Designing a minibinder against IL-17F

The target is the inflammatory cytokine IL-17F: ILEAAVSAFGCLEGVSSHGCLNQKDPKFPTTVKVDIRISNSDRAFGMVHDVRNRSLAPWDYRLDEDPNRFPRVIADAQCRLSGCVSPLGQEDHSLNSVPIKQEILVLRREQRGCVPSYRLEKRVITVGCTCVTPVIQHQS

The starting design is a 77-residue minibinder: HEEEEDEDEIVRERFELELGGRKLEINVEAEPSLLPEALAAVQVIAYIIAQTGEPGSFTMTPEQIRRFVEEFRRLLQ

Computed backbone of the complex, before any changes:
Amino acid sequence: ILEAAVSAFGCLEGVSSHGCLNQKDPKFPTTVKVDIRISNSDRAFGMVHDVRNRSLAPWDYRLDEDPNRFPRVIADAQCRLSGCVSPLGQEDHSLNSVPIKQEILVLRREQRGCVPSYRLEKRVITVGCTCVTPVIQHQS
Amino acid sequence: HEEEEDEDEIVRERFELELGGRKLEINVEAEPSLLPEALAAVQVIAYIIAQTGEPGSFTMTPEQIRRFVEEFRRLLQ
């Protein structure tokens, strides 16, 4: 689904379609095409948003969009509170909300001529927040 | 001699995989001699998709795939 669209965008947005198709080389490089789709994505995403509101360290998502990165959109969590939600629904400042970090891999797409180039990159994101007791610095 | 050595034929393989609570449908188009590289690329790409949930389509040369897989192994160690 995206292969044709990506090719059209690449040719229309900044690379002449004549340059990619009219090269004097008798053959394009041999390539492998991989297309991956998700069968149940809508249901899984719906369930994730419910947890962020029910957490005692609730969070919101900030969307980071980059057209030259796969995935194009990364949802990065931001803790909503500095403290935690008490059982009565009020903020308890004796506890701390802290982000849960995770390293993910992302793929950078670079247009070098007619064949796209890919590079892997590590990126740290926040996947959510958790409620913890404060860190107390003790002198021994 | 038979003509079973016709390597310009493109093979289409379809896989299903479940990662991180997501069911992935994977379609690969490659010459038969490149299927091992294609499967290695699938593993890396499926890993990324499982983390983020964004589907994707990619076209790579064998050299790009080898670098891609090697970088993946290095980054996970």
């Amino acid at each position: 689904i995206l292969e044709a669209a990506v090719s059209a965008f690449g040719c229309l947005e900044g690379v002449s379609s004549h340059g990619c198709l009219n090269q004097k080389d008798p053959k394009f490089p041999t390539t492998v095409k991989v297309d991956i789709r998700i069968s149940n994505s809508d249901r899984a995403f719906g369930m994730v948003h419910d947890v962020r509101n029910r957490s005692l360290a609730p969070w919101d998502y900030r969307l980071d969009e980059d057209p030259n990165r796969f995935p194009r959109v990364i949802a990065d969590a931001q803790c909503r509170l500095s403290g935690c939600v008490s059982p009565l629904g009020q903020e308890d400042h004796s506890l701390n909300s802290v982000p849960i970090k995770q390293e993910i891999l992302v793929l950078r797409r670079e247009q070098r001529g007619c064949v796209p180039s890919y590079r892997l990159e590590k990126r740290v994101i926040t996947v959510g927040c958790t409620c913890v007791t404060p860190v107390i610095q003790h002198q021994s | 001699h038979e003509e079973e050595e016709d390597e310009d034929e493109i093979v289409r393989e379809r896989f299903e995989l479940e990662l991180g609570g997501r069911k992935l449908e994977i379609n690969v188009e490659a010459e038969p001699s490149l299927l091992p590289e294609a499967l290695a690329a699938v593993q890396v790409i499926a890993y990324i998709i499982a983390q983020t949930g964004e589907p994707g389509s990619f076209t790579m040369t064998p050299e790009q795939i080898r670098r891609f897989v090697e970088e993946f192994r290095r980054l996970l160690q």

The site centers on an exposed target strand, Val32 to Ile38, which the binder's second and third strands join through backbone hydrogen bonds. The binder's helices cover hydrophobic target residues, including Val34, Phe70, Leu105 and Leu120. All structures and outcomes here, whether gains, losses or ties, are computational predictions rather than measurements. Each variant is built on and compared with the incumbent, the best design so far. Residues are the binder's unless labeled as the target's.

What happens with Ile26→Leu + Tyr47→Glu? The variant is inferior by the score. Ile26, in the second strand, lay against target Ile36, and Tyr47, in the first helix, against target Leu105. No reliable complex emerges, so the new contacts are unknown, but a charged glutamate plausibly makes a poor cover for leucine.

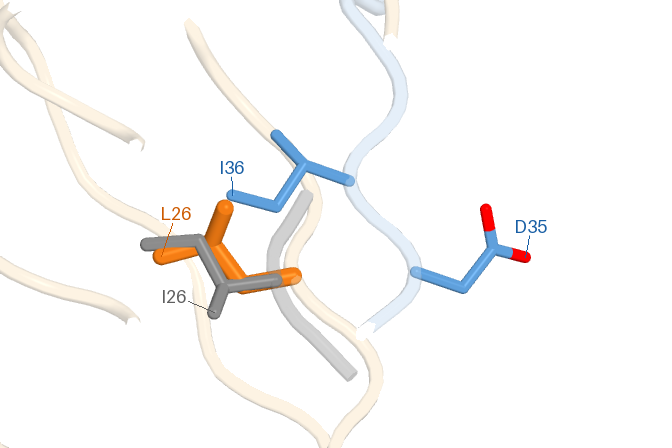
Ile26→Leu beside target Asp35 and Ile36, with the old side chain gray, the new one orange and target residues blue, as in every close-up. Here and below, any dashes link polar atoms that lie close in one sampled model; a bond that most other predictions lack is treated as absent in the text.

How does Met60→Val + Glu71→Val fare? It underperforms in silico. Met60, in the third strand, paired with target Val32 and touched target Tyr118, while Glu71, in the second helix, met target Leu120. The new pose is uncertain; short valines may lack the reach.

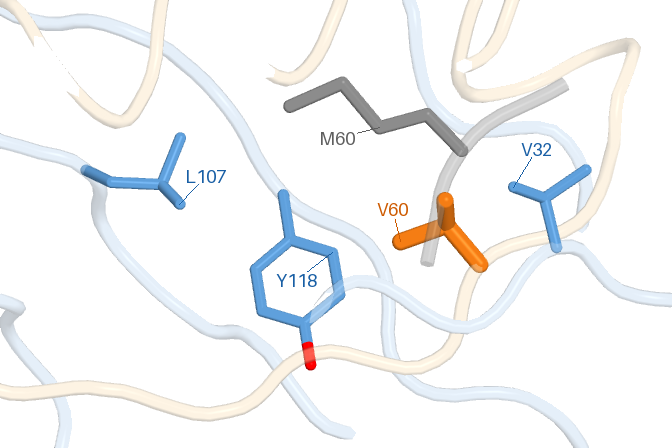
Met60→Val near target Val32, Leu107 and Tyr118.

What about Ala30→Ile + Phe58→Tyr? The pair is predicted to be harmful. Ala30 sat against target Val32, and Phe58 among target Phe70, Leu107 and Tyr118. With no dependable model, we can only suspect crowding or a hydroxyl stranded in greasy surroundings.

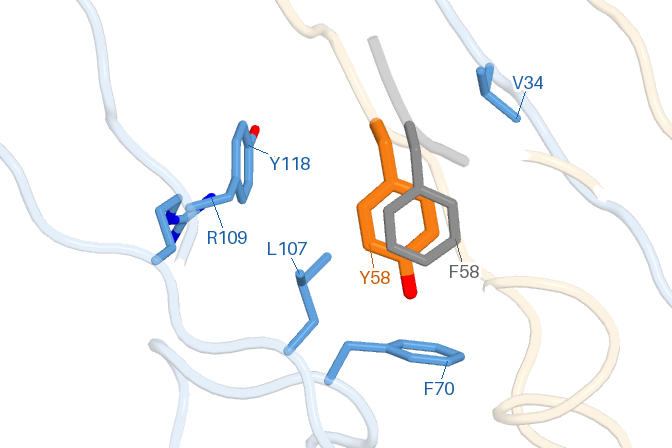
Phe58→Tyr near target Val34, Phe70, Leu107 and Tyr118.

Where does Glu29→Leu + Gly56→Tyr + Glu71→Phe lead? The combination is computed to be unfavorable. Glu29 and Gly56 paired with the backbones of target Lys33 and Ile36, respectively, and Glu71 touched target Leu120. The binder is no longer placed with confidence, perhaps because a ring cannot fit where glycine stood.

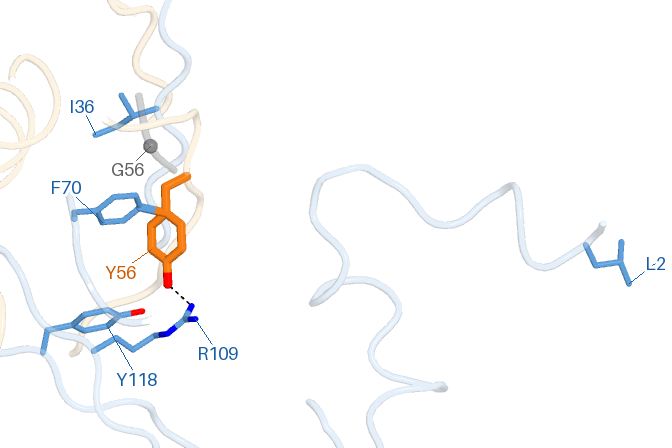
Gly56→Tyr near target Ile36, Phe70 and Tyr118.

What comes of Ile45→Leu + Glu71→Gln? This variant is far superior by the score and becomes the incumbent. In the first helix, Leu45 keeps isoleucine's contact with target Val34 but gives up target Ile36. Gln71 still meets target Leu120, now hydrogen-bonds to its backbone and also reaches target Arg119. Unlike glutamate, the amide can donate a hydrogen bond, which may help, though neither replacement is tested alone. Elsewhere, Ser57 now hydrogen-bonds to target Asp35.

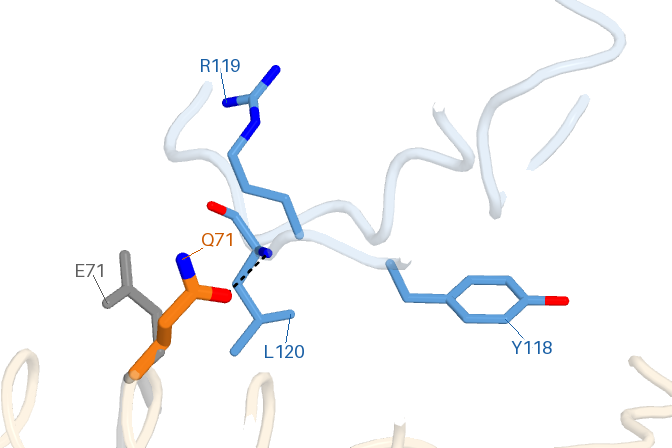
Glu71→Gln beside target Tyr118, Arg119 and Leu120.

How about Ala38→Phe + Glu54→Leu? It is predicted to be very harmful, and yields no trustworthy pose. Ala38, in the first helix, rested on target Val32, where a ring may not fit. Glu54, in a loop, hydrogen-bonded to the backbone of target Arg72 and Val73, something leucine's side chain cannot do.

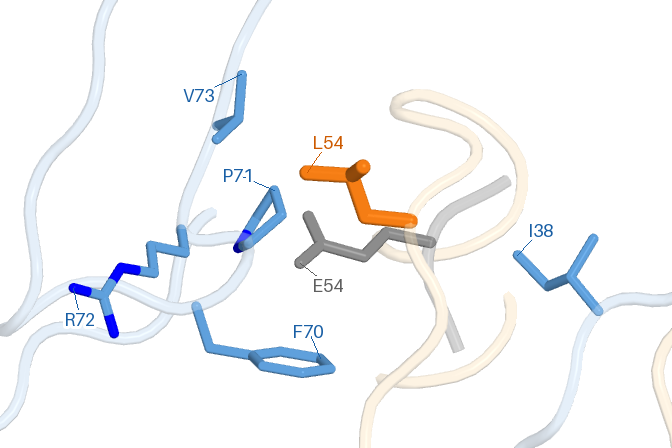
Glu54→Leu near target Pro71, Arg72 and Val73.

What does Ile49→Asn + Phe72→Ala do? It underperforms badly in silico. These helix residues covered hydrophobic patches: Ile49 on target Ile36, Ile38 and Phe70, and Phe72 on target Leu105 and Leu120. The new arrangement is unresolved, but a buried amide or a cavity left by the ring could be costly.

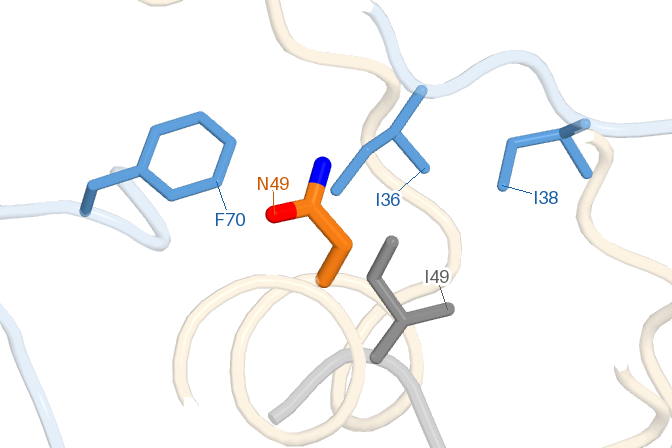
Ile49→Asn near target Ile36, Ile38 and Phe70.

And Arg67→Met + Phe68→Tyr, in the second helix? The result is much inferior by the score. Arg67 only grazed target Ser117 and Tyr118, whereas Phe68 pressed against target Leu107 and Leu120. Those leucines offer a hydroxyl no side-chain partner, though without a credible complex that explanation is a guess.

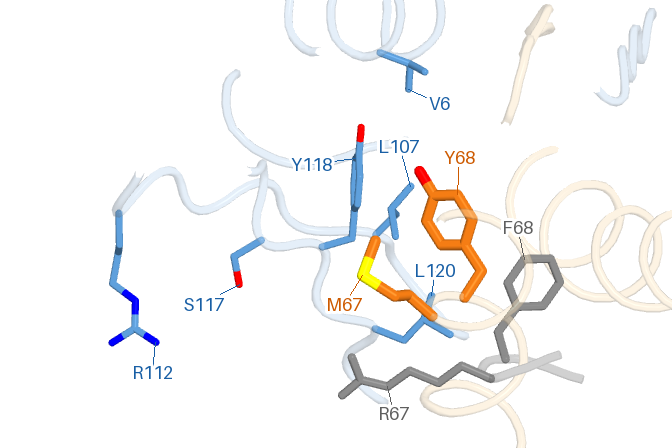
Arg67→Met + Phe68→Tyr near target Leu107, Ser117, Tyr118 and Leu120.

What follows from Thr59→Asn + Pro62→Glu? The change is computed to be strongly unfavorable, with no firm pose. Thr59 lay against target Thr31 and Lys33, and Pro62 just brushed target Thr30. Threonine suits strands and proline can start a helix, so the binder's own fold may suffer.

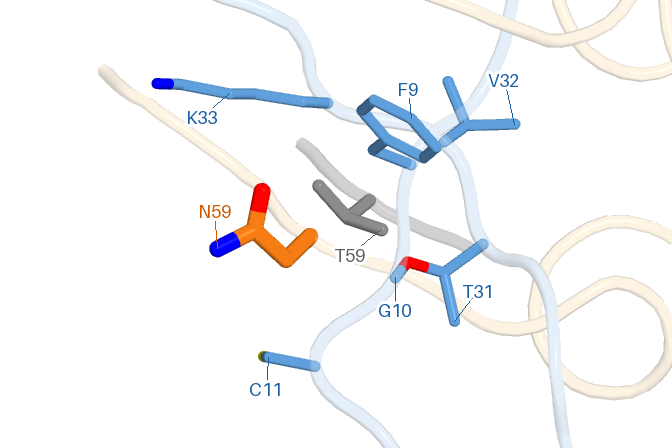
Thr59→Asn near target Thr31, Val32 and Lys33.

How does Glu54→Pro + Phe58→Trp + Phe72→Val compare? It underperforms by a wide margin in silico, and cannot be placed reliably. Proline forfeits Glu54's side-chain hydrogen bonds, tryptophan enlarges the ring facing target Phe70, and valine shrinks the cover over target Leu105 and Leu120. Any of these could be responsible.

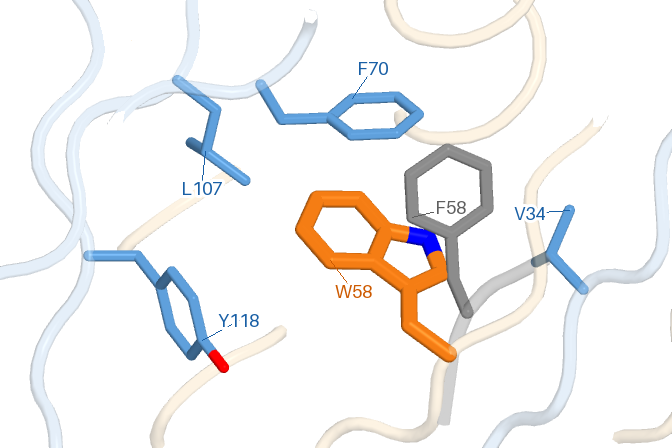
Phe58→Trp near target Val34, Phe70, Leu107 and Tyr118.

What of Gly56→Ile + Thr59→Tyr + Arg67→Glu? The set is predicted to be severely harmful, leaving the pose in doubt. Arg67 was peripheral, but Gly56 paired with target Ile36 and Thr59 touched target Thr31 and Lys33. Added bulk on the third strand may obstruct its pairing.

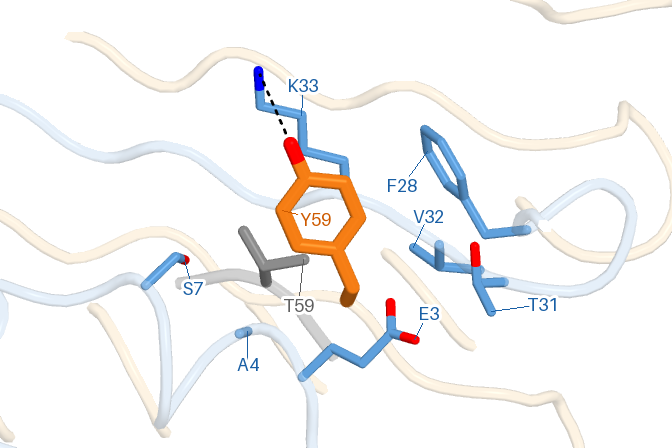
Thr59→Tyr near target Thr31, Val32 and Lys33.

What happens with Glu2→Asn + Glu25→Arg + Pro55→Ser? The variant outperforms the incumbent in silico and takes its place. Position 2 makes no lasting target contact either way. Arg25 preserves glutamate's backbone pairing with target Arg37 and its contact with target Ser39. In the loop, where proline scarcely reached the target, Ser55 meets target Arg37 and hydrogen-bonds to the backbone of target Ile38. That bond is a plausible contributor, but its effect is not isolated.

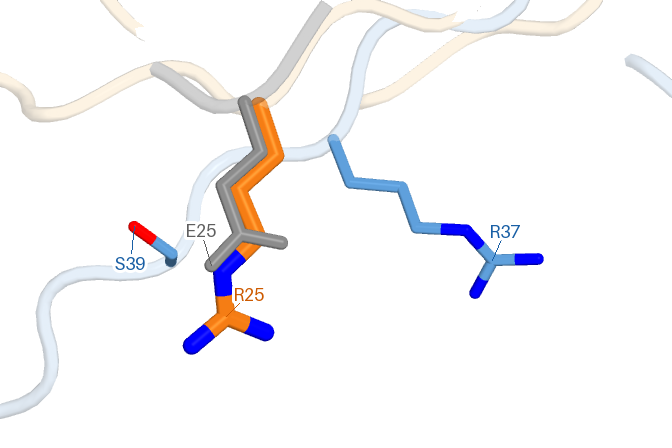
Glu25→Arg beside target Arg37 and Ser39.

And Arg25→Gln + Ile26→Leu? This is computed to be highly unfavorable. Gln25 still pairs with target Arg37 but loses target Ser39, Leu26 still touches target Ile36, and Ser55 slips off target Arg37. Such modest shifts hardly explain so large a drop. Leucine favors strands less than isoleucine does, which could matter in both variants carrying it.

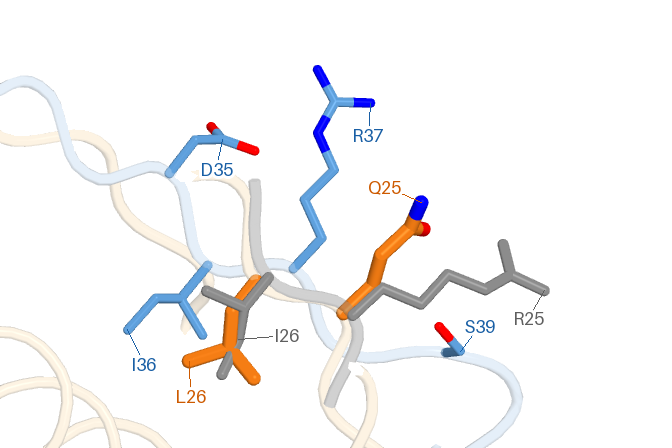
Arg25→Gln + Ile26→Leu along target Asp35, Ile36, Arg37 and Ser39.

Where does Asn27→Thr + Ile49→Ala leave us? It is predicted to be helpful, and becomes the incumbent. Thr27 retains the backbone pairing with target Asp35. Ala49 keeps target Phe70 but releases target Ile36 and Ile38, while Phe58 gains side-chain contact with target Val34. Threonine may steady the strand, or alanine may let the helix settle; the paired replacements cannot tell us which.

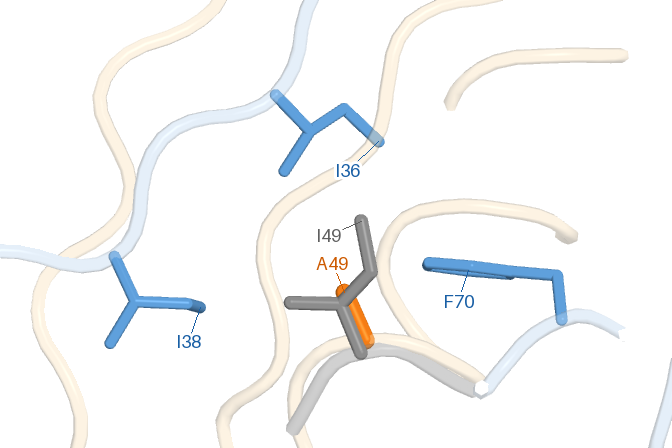
Ile49→Ala near target Ile36, Ile38 and Phe70.

What does Thr61→Ser + Glu70→Arg bring? It is predicted to be harmless but no better, so the incumbent stays. Loop position 61 skims target Thr30 before and after, and position 70, in the second helix, has no persistent target contact. Both presumably lie too far out to matter much.

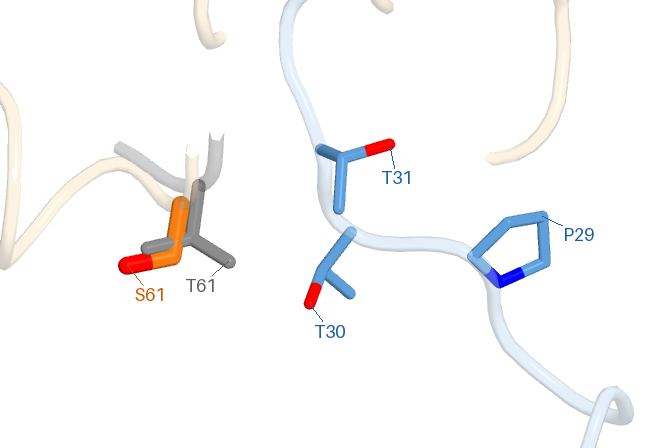
Thr61→Ser near target Pro29, Thr30 and Thr31.

How does Thr52→Ser + Phe68→Leu do? It is about level by the score and is not kept. Ser52 still touches target Pro71. Leu68 holds target Leu120 but loses target Leu107, which Phe58 picks up. Neighbors seem able to compensate for a smaller hydrophobic residue here.

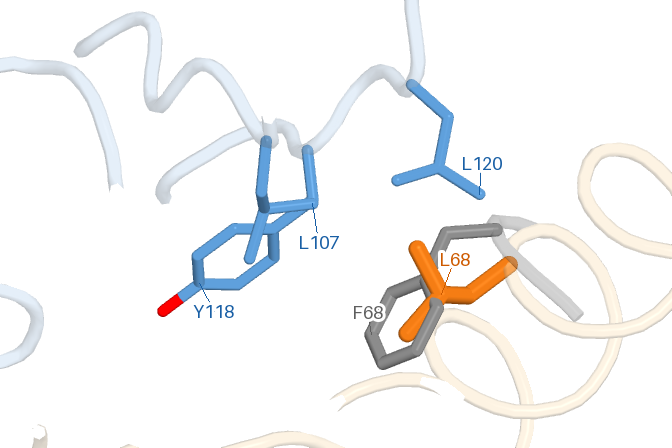
Phe68→Leu near target Leu107, Tyr118 and Leu120.

What about Leu34→Phe + Ala49→Leu, in the first helix? The pair underperforms in silico. Phe34 trades target Val32 for target Thr30. Leu49 adds target Ile36, yet Val44 loses target Leu120 and Ile48 loses target Phe70. The extra bulk may shift the helix.

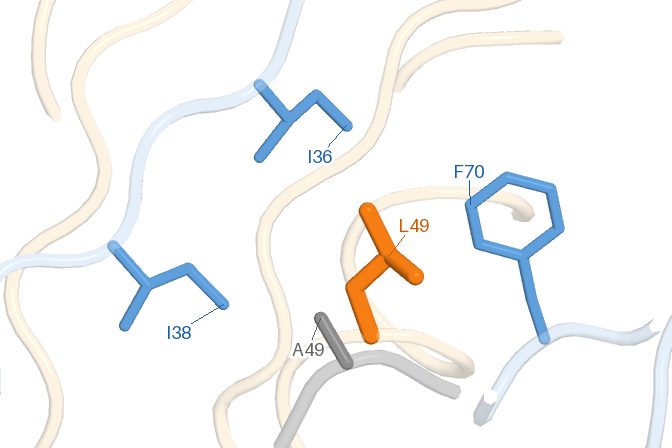
Ala49→Leu near target Ile36, Ile38 and Phe70.

What comes of Glu29→Gln + Glu31→Asn + Leu45→Met? It is inferior by the score. Gln29 keeps its contacts with target Lys33, though without the complementary charge, and Asn31 drops a faint contact with target Thr30. Met45 reaches target Phe70 as well as Val34, but Glu54 loses its hydrogen bonds to target Arg72 and Val73. Those polar losses may outweigh the extra packing.

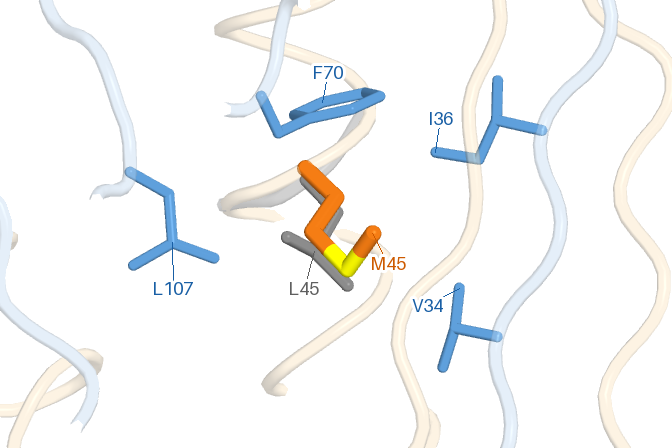
Leu45→Met near target Val34, Ile36, Phe70 and Leu107.

The best design, far superior to the start by the score and confidently modeled, carries Glu2→Asn + Glu25→Arg + Asn27→Thr + Ile45→Leu + Ile49→Ala + Pro55→Ser + Glu71→Gln: HNEEEDEDEIVRERFELELGGRKLRITVEAEPSLLPEALAAVQVLAYIAAQTGESGSFTMTPEQIRRFVEQFRRLLQ

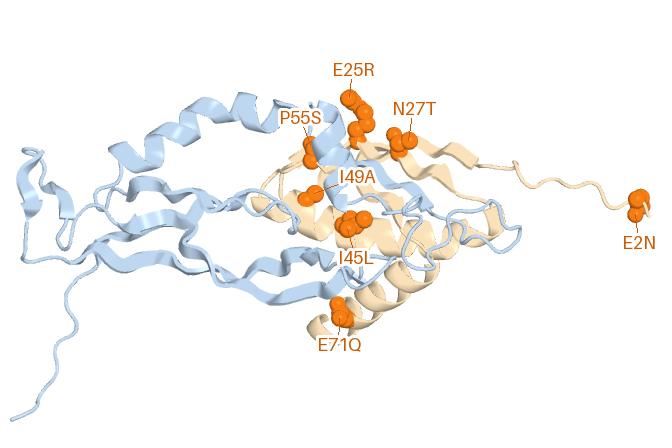
The final complex, with the target pale blue, the binder pale orange and side chains that differ from the start shown as orange spheres.

So what does this target want? The predictions favor backbone pairing on both sides of its exposed strand, with β-branched Ile26, Thr27 and Thr59, and glycine at 56. They favor closely fitted hydrophobic residues: Leu34 and Ala38 on target Val32, Leu45 on target Val34, Ala49 and Phe58 on target Phe70, and Phe68 (or leucine) and Phe72 over the target's leucines. Around these, they favor Glu54, Ser55 and Gln71, polar side chains that hydrogen-bond to the target's backbone.

Since replacements always came in groups, these preferences are inferences. The predictions argue against added bulk at 34, 38 or 56, new polar groups at 49, 58 or 68, shrinking Phe72, and giving up Glu54's hydrogen bonds.